A binder to this site on the U6 snRNA-associated Sm-like protein LSm5, from a flowering plant, faced a problem of mixed chemistry. The surface is built largely from strands, on which aliphatic side chains lie among acids, lysines and exposed backbone groups, so covering the nonpolar parts risks burying polar atoms without partners.

The target sequence was: MSHNPSQLLPAELIDRCIGSKIWVIMKGDKELVGTLKGFDVYVNMVLEDVTEYEITAEGRRITKLDQILLNGNNIAILVPGGSPDPE

The starting antibody Fv was: VH: QVQLVQSGAEVKKPGASVKVSCKASGYTFERSMMHWVRQAPGQGLEWMGRINTRSGDTKYAPRLQDRVTMTRDTSTSTVYMELSSLRSEDTAVYYCASNSILDDYWGQGTTVTVSS VL: DVVMTQSPLSLPVTLGQPASISCKSSQSLVNSFGQTALNWFQQRPGQSPRRLIYQGSNRDPGVPDRFSGSGSGTDFTLKISRVEAEDVGVYYCLQTLQLPRLFGQGTRLEIK

This is the structural model for those sequences.
């Protein structure tokens, strides 16, 4: 059954974010903001120019990373263009 | 089928500037970070910086940030690297590269020779 | 900055024999997801660099299985189980943990 070309599938919405910042809220205490480079059918993602926010016993830790590969199973929420401290 | 095609060789005098182009084809231009890497004769690879082709955001190597400028033109799928105040030490082959965990594409290299 | 130190810088090898190249980083290249931010590149004479290994040990498509990467933390090794004539060139490690990206100095592999 073919999909209606005037509707966007969720993967097409994510695909339109390639090259743009995306906020990824992980299962657990981690959140990421990075440039989406690509993803697969399981929504495993490659992010570039990444800022990682992690809650630790000593408070919020912020780490800068060049590139990461995210396992799709560990993602809870995707927010195109957002960040933990939105305006 | 992905290609990164760079502009031709350049000969420059000390103090001049050079602008090298890198035209991408075979993929969606706005989906990549474009890196520039140079290699002096007989020497290793030196990362110069990168540009987000969609946003235009740049990051440069600290050693070069005062002299390097990277820009892009989405209408022609082309990235430019300009290096100013050239010195003989800037004689090198300059490569553009689209590399990430997912891919590894390099241009053919552009030889820039700086001599009096 | 994360500095990379490669050894040896020159590596003459008899055809068909193994080769081993070491790369050491000034800090751990393992991120909080357990991933190793270390790539290996090959540059054949007169050619652009080509990635062989990403994330420490994964071969890129089309890279022969005689190439393998290993190590973790700060110590990394690229091995060629049996050197062939087409393996002549310079090999570089690159850290991709953080910017600026820094390459090792390169190891020139030659057939003796």
């Amino acid at each position: 059954m073919s999909h209606n070309p005037s509707q966007l599938l969720p993967a097409e919405l994510i695909d339109r974010c390639i090259g743009s910042k995306i906020w990824v809220i992980m299962k657990g205490d981690k959140e990421l903001v990075g440039t989406l480079k690509g993803f697969d059918v399981y929504v495993n993602m490659v992010l570039e120019d990444v800022t990682e926010y992690e809650i630790t016993a000593e408070g919020r830790r912020i780490t800068k990373l060049d590139q990461i590969l995210l396992n799709g199973n560990n993602i809870a929420i995707l927010v195109p263009g957002g960040s933990p401290d939105p305006e | 089928q992905v290609q990164l095609v760079q502009s031709g060789a350049e000969v420059k005098k000390p103090g001049a500037s050079v602008k090298v182009s890198c035209k991408a084809s075979g993929y969606t231009f706005e989906r990549s970070m474009m890196h520039w890497v140079r290699q002096a004769p007989g020497q290793g690879l030196e990362w110069m910086g990168r540009i987000n082709t969609r946003s235009g955001d740049t990051k440069y190597a600290p050693r070069l940030q005062d002299r390097v400028t990277m820009t892009r033109d989405t209408s022609t799928s082309t990235v430019y690297m300009e290096l100013s105040s050239l010195r003989s030490e800037d004689t090198a082959v300059y490569y553009c590269a689209s590399n990430s965990i997912l891919d590894d594409y390099w241009g053919q290299g552009t030889t820039v020779t700086v001599s009096s | 900055d994360v500095v990379m130190t490669q050894s040896p810088l020159s590596l003459p090898v008899t055809l068909g024999q193994p080769a081993s190249i070491s790369c050491k980083s000034s800090q751990s290249l393992v991120n909080s997801f357990g991933q190793t931010a270390l790539n290996w590149f090959q540059q054949r004479p007169g050619q652009s660099p080509r990635r062989l290994i990403y994330q420490g040990s994964n071969r890129d498509p089309g890279v022969p299985d005689r190439f393998s990467g290993s190590g973790s933390g700060t110590d990394f090794t690229l091995k060629i189980s049996r050197v062939e004539a087409e393996d002549v060139g310079v090999y570089y490690c690159l850290q991709t943990l953080q910017l600026p990206r820094l390459f090792g100095q390169g190891t020139r592999l030659e057939i003796k």

All structures and binding effects described here were predicted by computation, and none is an experimental observation. Numbering runs sequentially along each chain. Binder residues are marked VH or VL, and unmarked residues belong to LSm5. Each design was made from, and compared with, the best one so far, called the parent.

The first design combined VH R31→S/M33→Y with VL L97→V. VH R31 had formed a salt bridge with D15 and contacted I18 and K37, VH M33 had rested on T35 and E48, and VL L97 had shared a backbone hydrogen bond with D66. Predicted engagement with the target faded sharply, and the variant could not be placed reliably. Loss of the salt bridge was one possible cause.

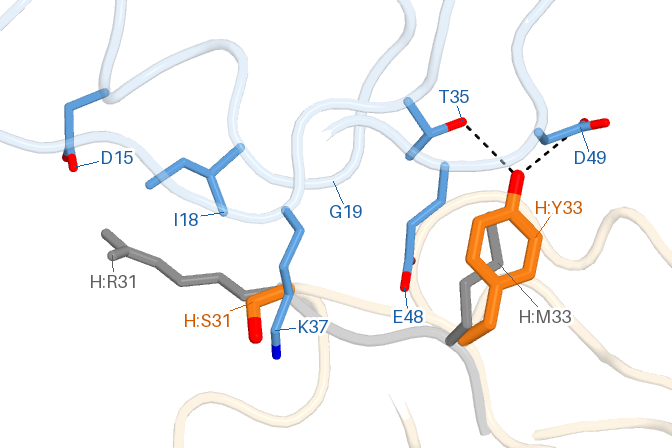
VH R31→S/M33→Y, with old side chains in gray, new ones in orange and target residues, including D15, T35 and E48, in blue. Throughout, dashed lines are the polar contacts of just the one model drawn; the text follows the consensus of the predictions, so the two can differ.

VH M33→F and VL L97→F put aromatic rings at the contact with T35 and E48 and beside the backbone bond to D66. The pair left the modelled complex about as stable as before and was not kept. VH F33 additionally reached D49, and VL F97 and VL N31 met L65, but the wider contact brought no evident benefit.

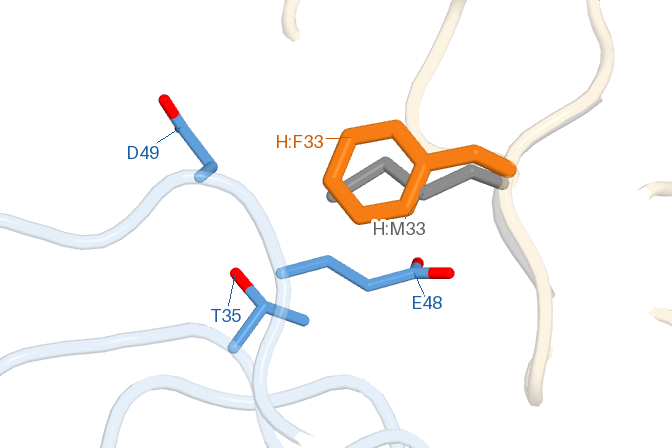
VH M33→F beside target T35, E48 and D49.

VH R31→V/R50→N replaced the arginines that paired with D15 and D49, respectively. This rendered the binder less potent in prediction, with no dependable binding geometry. Neutral side chains presumably left both acids uncompensated.

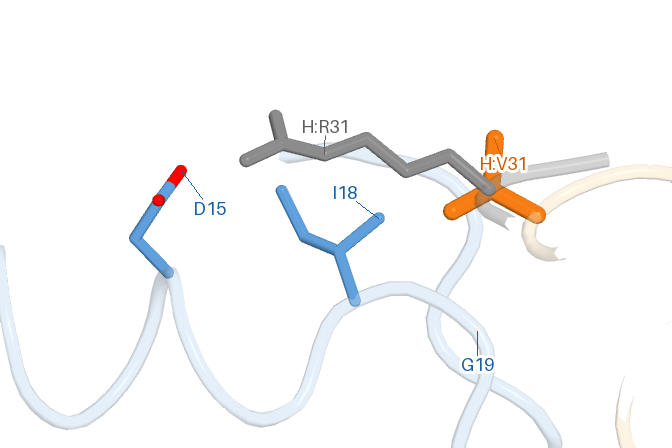
VH R31→V near target D15, I18 and G19.

VH R50→K/S100→G with VL R101→L altered, in that order, a salt bridge to D49, a contact with K37 and a salt bridge to D66. Carrying these, the binder was severely impaired in predicted binding, and its position was unresolved. Since lysine preserves charge, the lost pairing with D66 or a more flexible VH loop seemed the likelier cause.

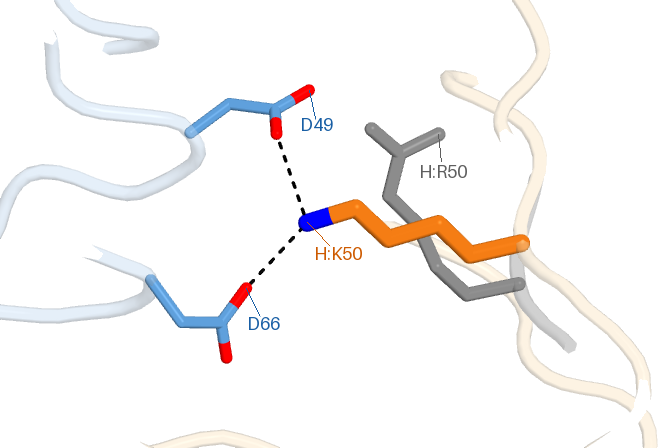
VH R50→K with target D49 and D66.

VH M33→F, over T35 and E48, was then combined with VL Q35→N/G56→A. VL Q35 had lain against L69 and hydrogen-bonded to its backbone, whereas VL G56 had no lasting contact. Engagement was predicted to intensify, and this design became the parent. VH F33 again reached D49, VL N35 kept the hydrogen bond while adding I68, and VL A56 stayed off the target. Nearby, VL N31 met L65, and VL F33 exchanged K30 for M26 and E52. The shorter amide may have drawn this VL loop closer to the nonpolar patch, although its effect was not isolated.

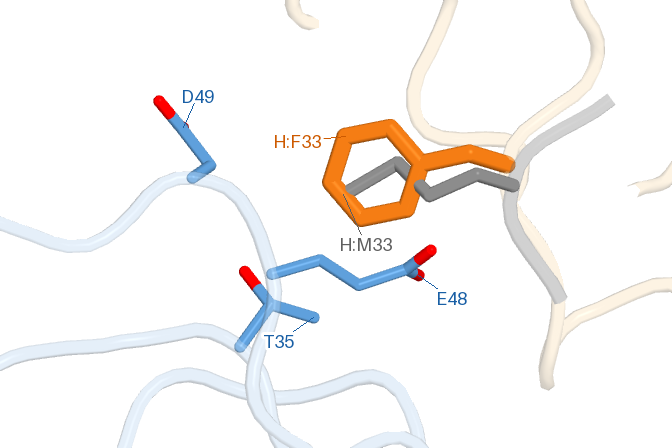
VH M33→F against target T35, E48 and D49.

VH R31→D reversed the charge facing D15, while VL N35→Q restored glutamine at the contact with I68 and L69. Together they destabilized the modelled complex. VH D31 retained only I18, VL Q35 gave up I68, and VL N31 and VL F33 both left L65. Repulsion from D15 and a less snug VL loop could each have contributed.

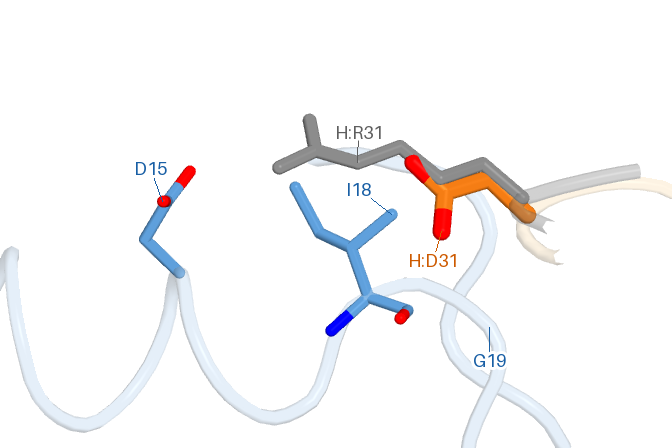
VH R31→D near target D15, I18 and G19.

The next design carried VH R54→F/L102→E and VL L99→K. VH R54 had hydrogen-bonded to S20 and the I18 backbone, VH L102 had covered K37, G38 and V46, and VL L99 had adjoined D66. The replacements made the binder far less potent in prediction, leaving no trustworthy arrangement. Phenylalanine cannot supply those hydrogen bonds, and a carboxylate was probably costly to bury against V46.

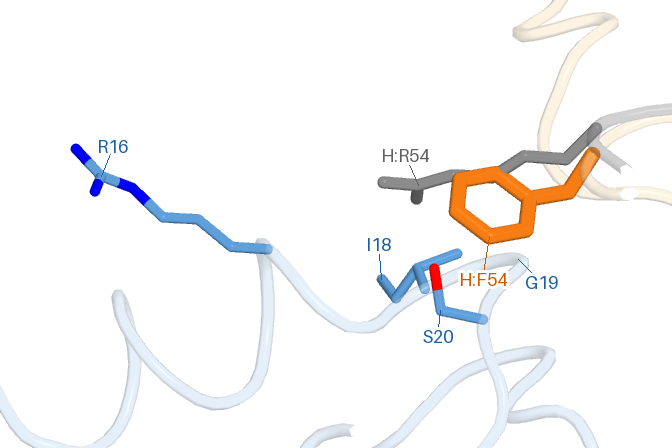
VH R54→F, superimposed on the parent's pose, with target R16, I18, G19 and S20.

VL N31→W/L99→N changed the residues touching L65 and D66, respectively. Relative to the parent, computed binding was greatly impaired, and no reliable complex emerged. Tryptophan may have crowded its loop, or asparagine may have provided too little surface beside D66.

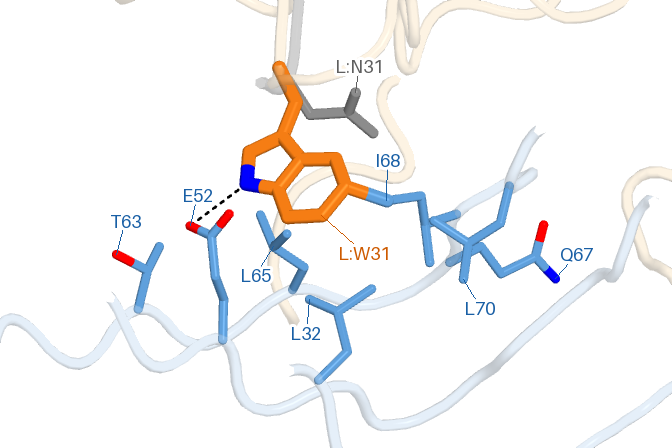
VL N31→W among target L32, E52, L65, I68 and L70.

VH E30→Q neutralized a residue that only grazed G19, and VL L99→D placed an acid at the contact with D66. Predicted engagement fell steeply. Without a credible structure the cause remained uncertain, but repulsion between the new aspartate and D66 was a natural candidate.

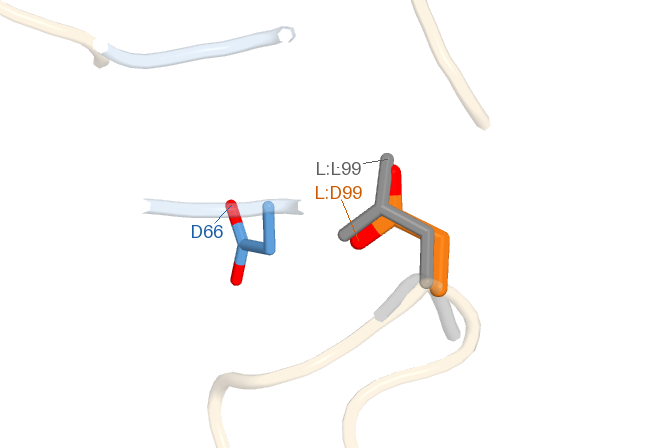
VL L99→D, superimposed on the parent's pose, beside target D66.

VH R54→K changed the hydrogen-bond donor to I18 and S20, and VL L97→F enlarged a residue contacting L65 and the D66 backbone. The pair stabilized the predicted complex and was carried forward. Both new residues kept the same partners, so the contacts did not explain the gain. A subtler improvement in fit was possible, though VL L97→F had earlier been part of a neutral design.

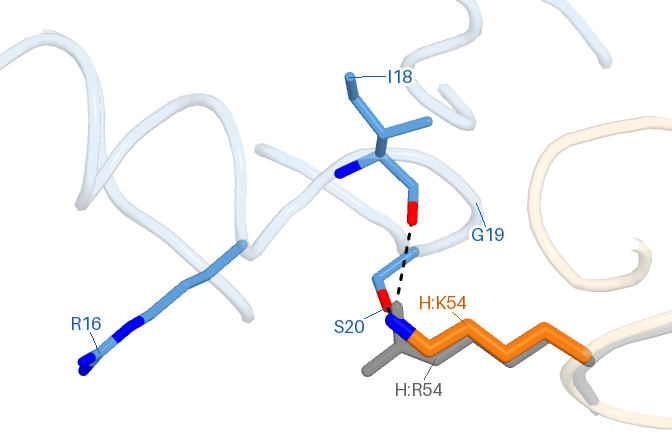
VH R54→K with target R16, I18, G19 and S20.

VH S100→P was next joined with VL S32→I/Q55→F. VH S100 had touched K37, VL S32 had hydrogen-bonded to K30 and E52, and VL Q55 had scarcely reached L69. The binder was rendered less potent in prediction. VL F55 spread across V46 and Q67 to L69, and new polar contacts appeared at Q67 and E48. However, VL I32 made no hydrogen bonds, VH P100 left the target, and VH K54 and VH I101 lost their bonds to I18 and Q67. The gains apparently failed to repay these losses.

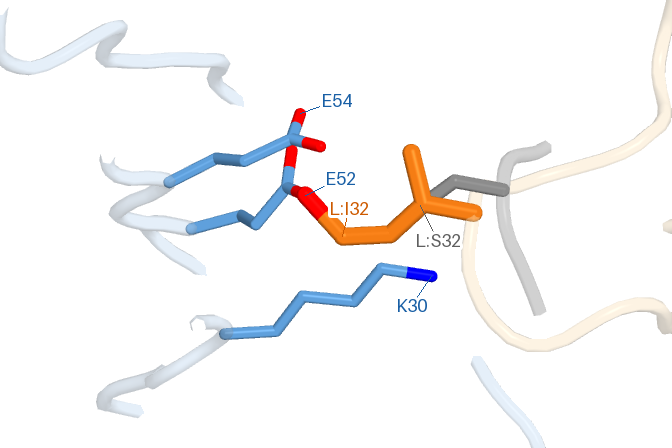
VL S32→I beside target K30, E52 and E54.

VH S100→Y and VL R101→Y introduced tyrosines at the K37 contact and the D66 salt bridge. With them, predicted binding was much poorer than the parent's, and the orientation was indeterminate. Crowding near K37 or removal of the charge facing D66 could have been responsible.

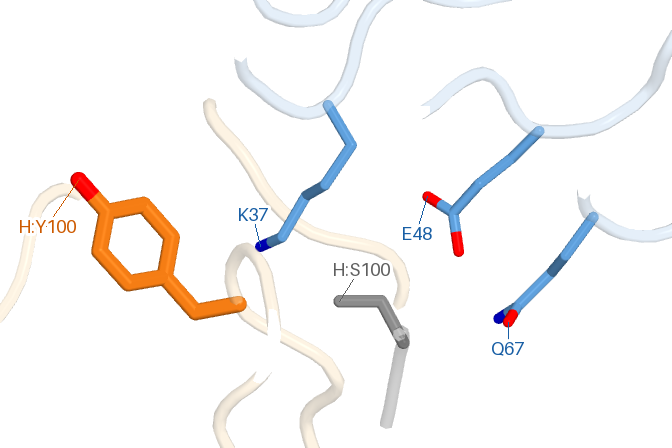
VH S100→Y, superimposed on the parent's pose, near target K37, E48 and Q67.

VL N35→T/T96→Y replaced the asparagine lying against I68 and L69 and a threonine at the fringe of D66 and Q67. Engagement was predicted to fade. VL T35 kept I68 and the hydrogen bond to L69 but no longer nestled against that leucine, while VL Y96 leaned on Q67. Branched threonine may have fitted less well, or the added ring may have strained its surroundings.

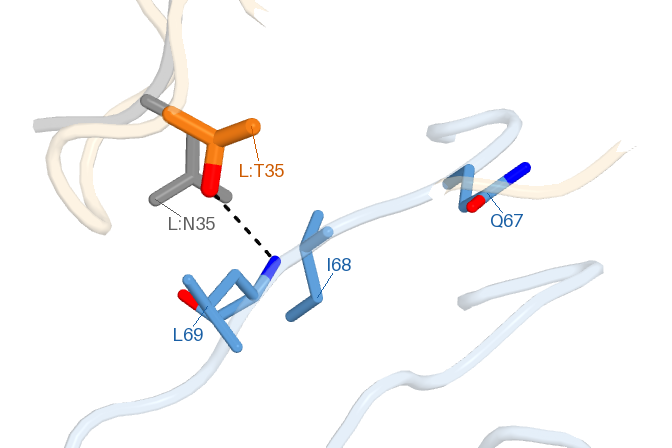
VL N35→T along target Q67, I68 and L69.

VH D103→G was combined with VL F33→M/F97→N. VH D103 had paired with K37, VL F33 had sat among M26, L32, E52, L65, I68 and L70, and VL F97 had contacted L65 and D66. The set strongly destabilized the modelled complex, which had no well-defined geometry. Losing a salt bridge and two aromatic surfaces together probably weakened the hold of both chains.

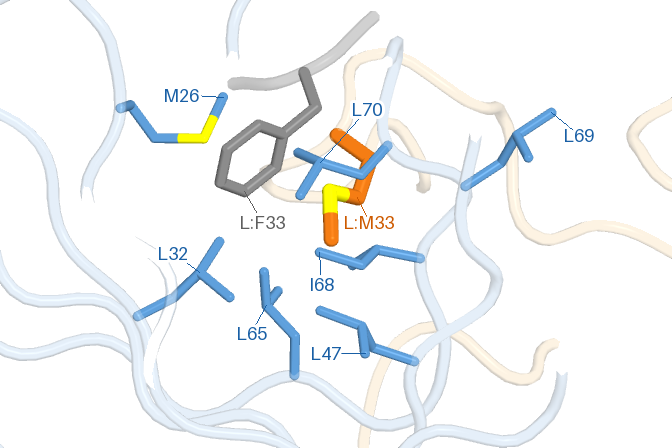
VL F33→M, superimposed on the parent's pose, among target M26, L32, L65, I68 and L70.

VL F33→M/N35→I altered the same nonpolar contact along with the neighboring hydrogen bond to the L69 backbone. Expected potency dropped greatly, and again the binder could not be positioned with confidence. Flexible methionine may have been a poor substitute for the ring, but isoleucine also lacks a hydrogen-bonding side chain.

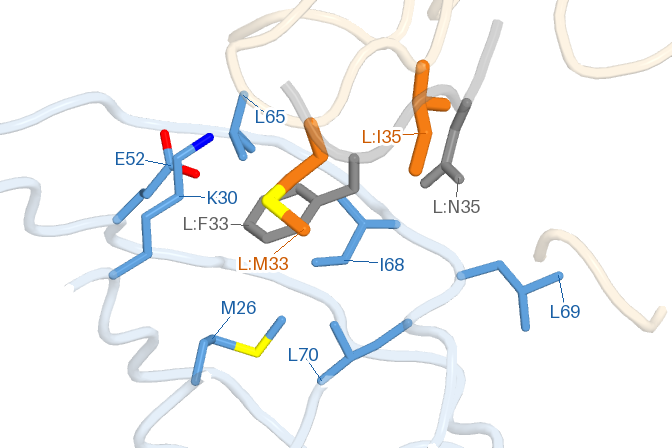
VL F33→M/N35→I with target M26, L65, I68, L69 and L70.

VH N52→L/L102→I replaced a hydrogen-bond partner of the G19 backbone and the leucine over K37, G38 and V46. Carrying both, the binder was impaired in computed binding. VH L52 traded the bond for contact with T35, VH I102 made no persistent contact, and VH I101 lost its backbone bond to Q67. Shape, as well as hydrophobicity, therefore seemed to matter at VH position 102.

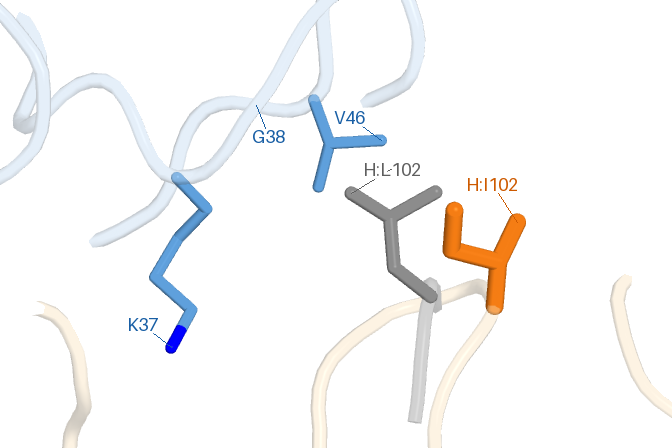
VH L102→I beside target K37, G38 and V46.

VH S98→I changed a residue in marginal contact with K37, and VL L99→Y changed the leucine beside D66. The replacements stabilized the predicted complex and were retained. VL Y99 spanned D49 and D66, while VH I98 remained peripheral. VH S32 gained a hydrogen bond to K37 and VL R101 lay more fully against D66, although VL F33 lost L65. Tyrosine may have suited the two acids by offering a broad, uncharged surface with a polar tip, and isoleucine may have helped indirectly by bracing the VH loops.

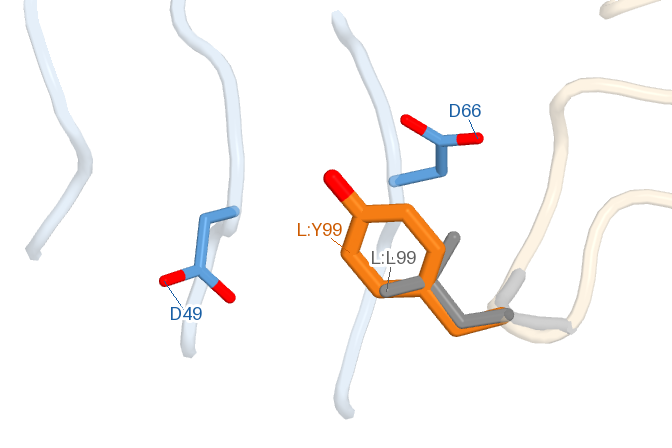
VL L99→Y with target D49 and D66.

This design was the best overall. It carried VH M33→F/R54→K/S98→I and VL Q35→N/G56→A/L97→F/L99→Y, had a confidently modelled interface, and was predicted to bind far better than the starting Fv.

Its sequence was: VH: QVQLVQSGAEVKKPGASVKVSCKASGYTFERSFMHWVRQAPGQGLEWMGRINTKSGDTKYAPRLQDRVTMTRDTSTSTVYMELSSLRSEDTAVYYCAINSILDDYWGQGTTVTVSS VL: DVVMTQSPLSLPVTLGQPASISCKSSQSLVNSFGNTALNWFQQRPGQSPRRLIYQASNRDPGVPDRFSGSGSGTDFTLKISRVEAEDVGVYYCLQTFQYPRLFGQGTRLEIK

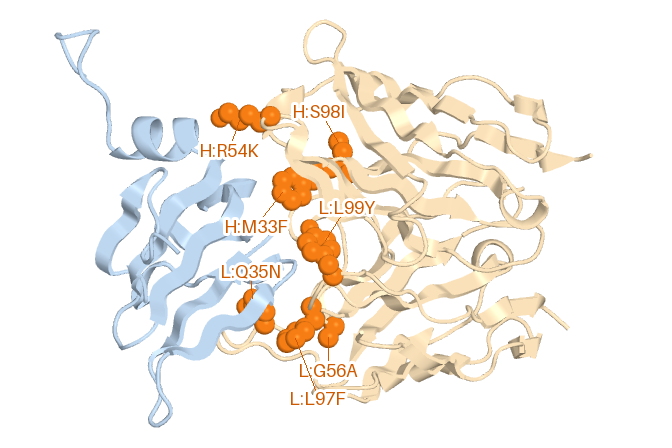
The whole final complex, with LSm5 in pale blue, the binder in pale orange and side chains differing from the start as orange spheres.

Because replacements were always made in groups, preferences at single positions remained inferences. On the nonpolar strands, the predictions favored an aromatic VL F33 among M26, L32, I68 and L70, with aliphatic VH I101 and VH L102 around V46. The favored design also placed rings at VH 33 over T35 and E48, at VL 97 against L65, and at VL 99 beside D49 and D66.

Around these contacts, the predictions favored complementary charges: VH R31 with D15, VH R50 with D49, VH D103 with K37, and VL R101 with D66. They also favored compact hydrogen-bonding residues at VL 32, VL 35 and VH 52, serine at VH 100, and a donor such as lysine at VH 54. They disfavored designs that removed salt bridges, set acids against D15, D66 or V46, put a bulky ring at VL 31 or VH 100, or exchanged hydrogen bonds for nonpolar bulk.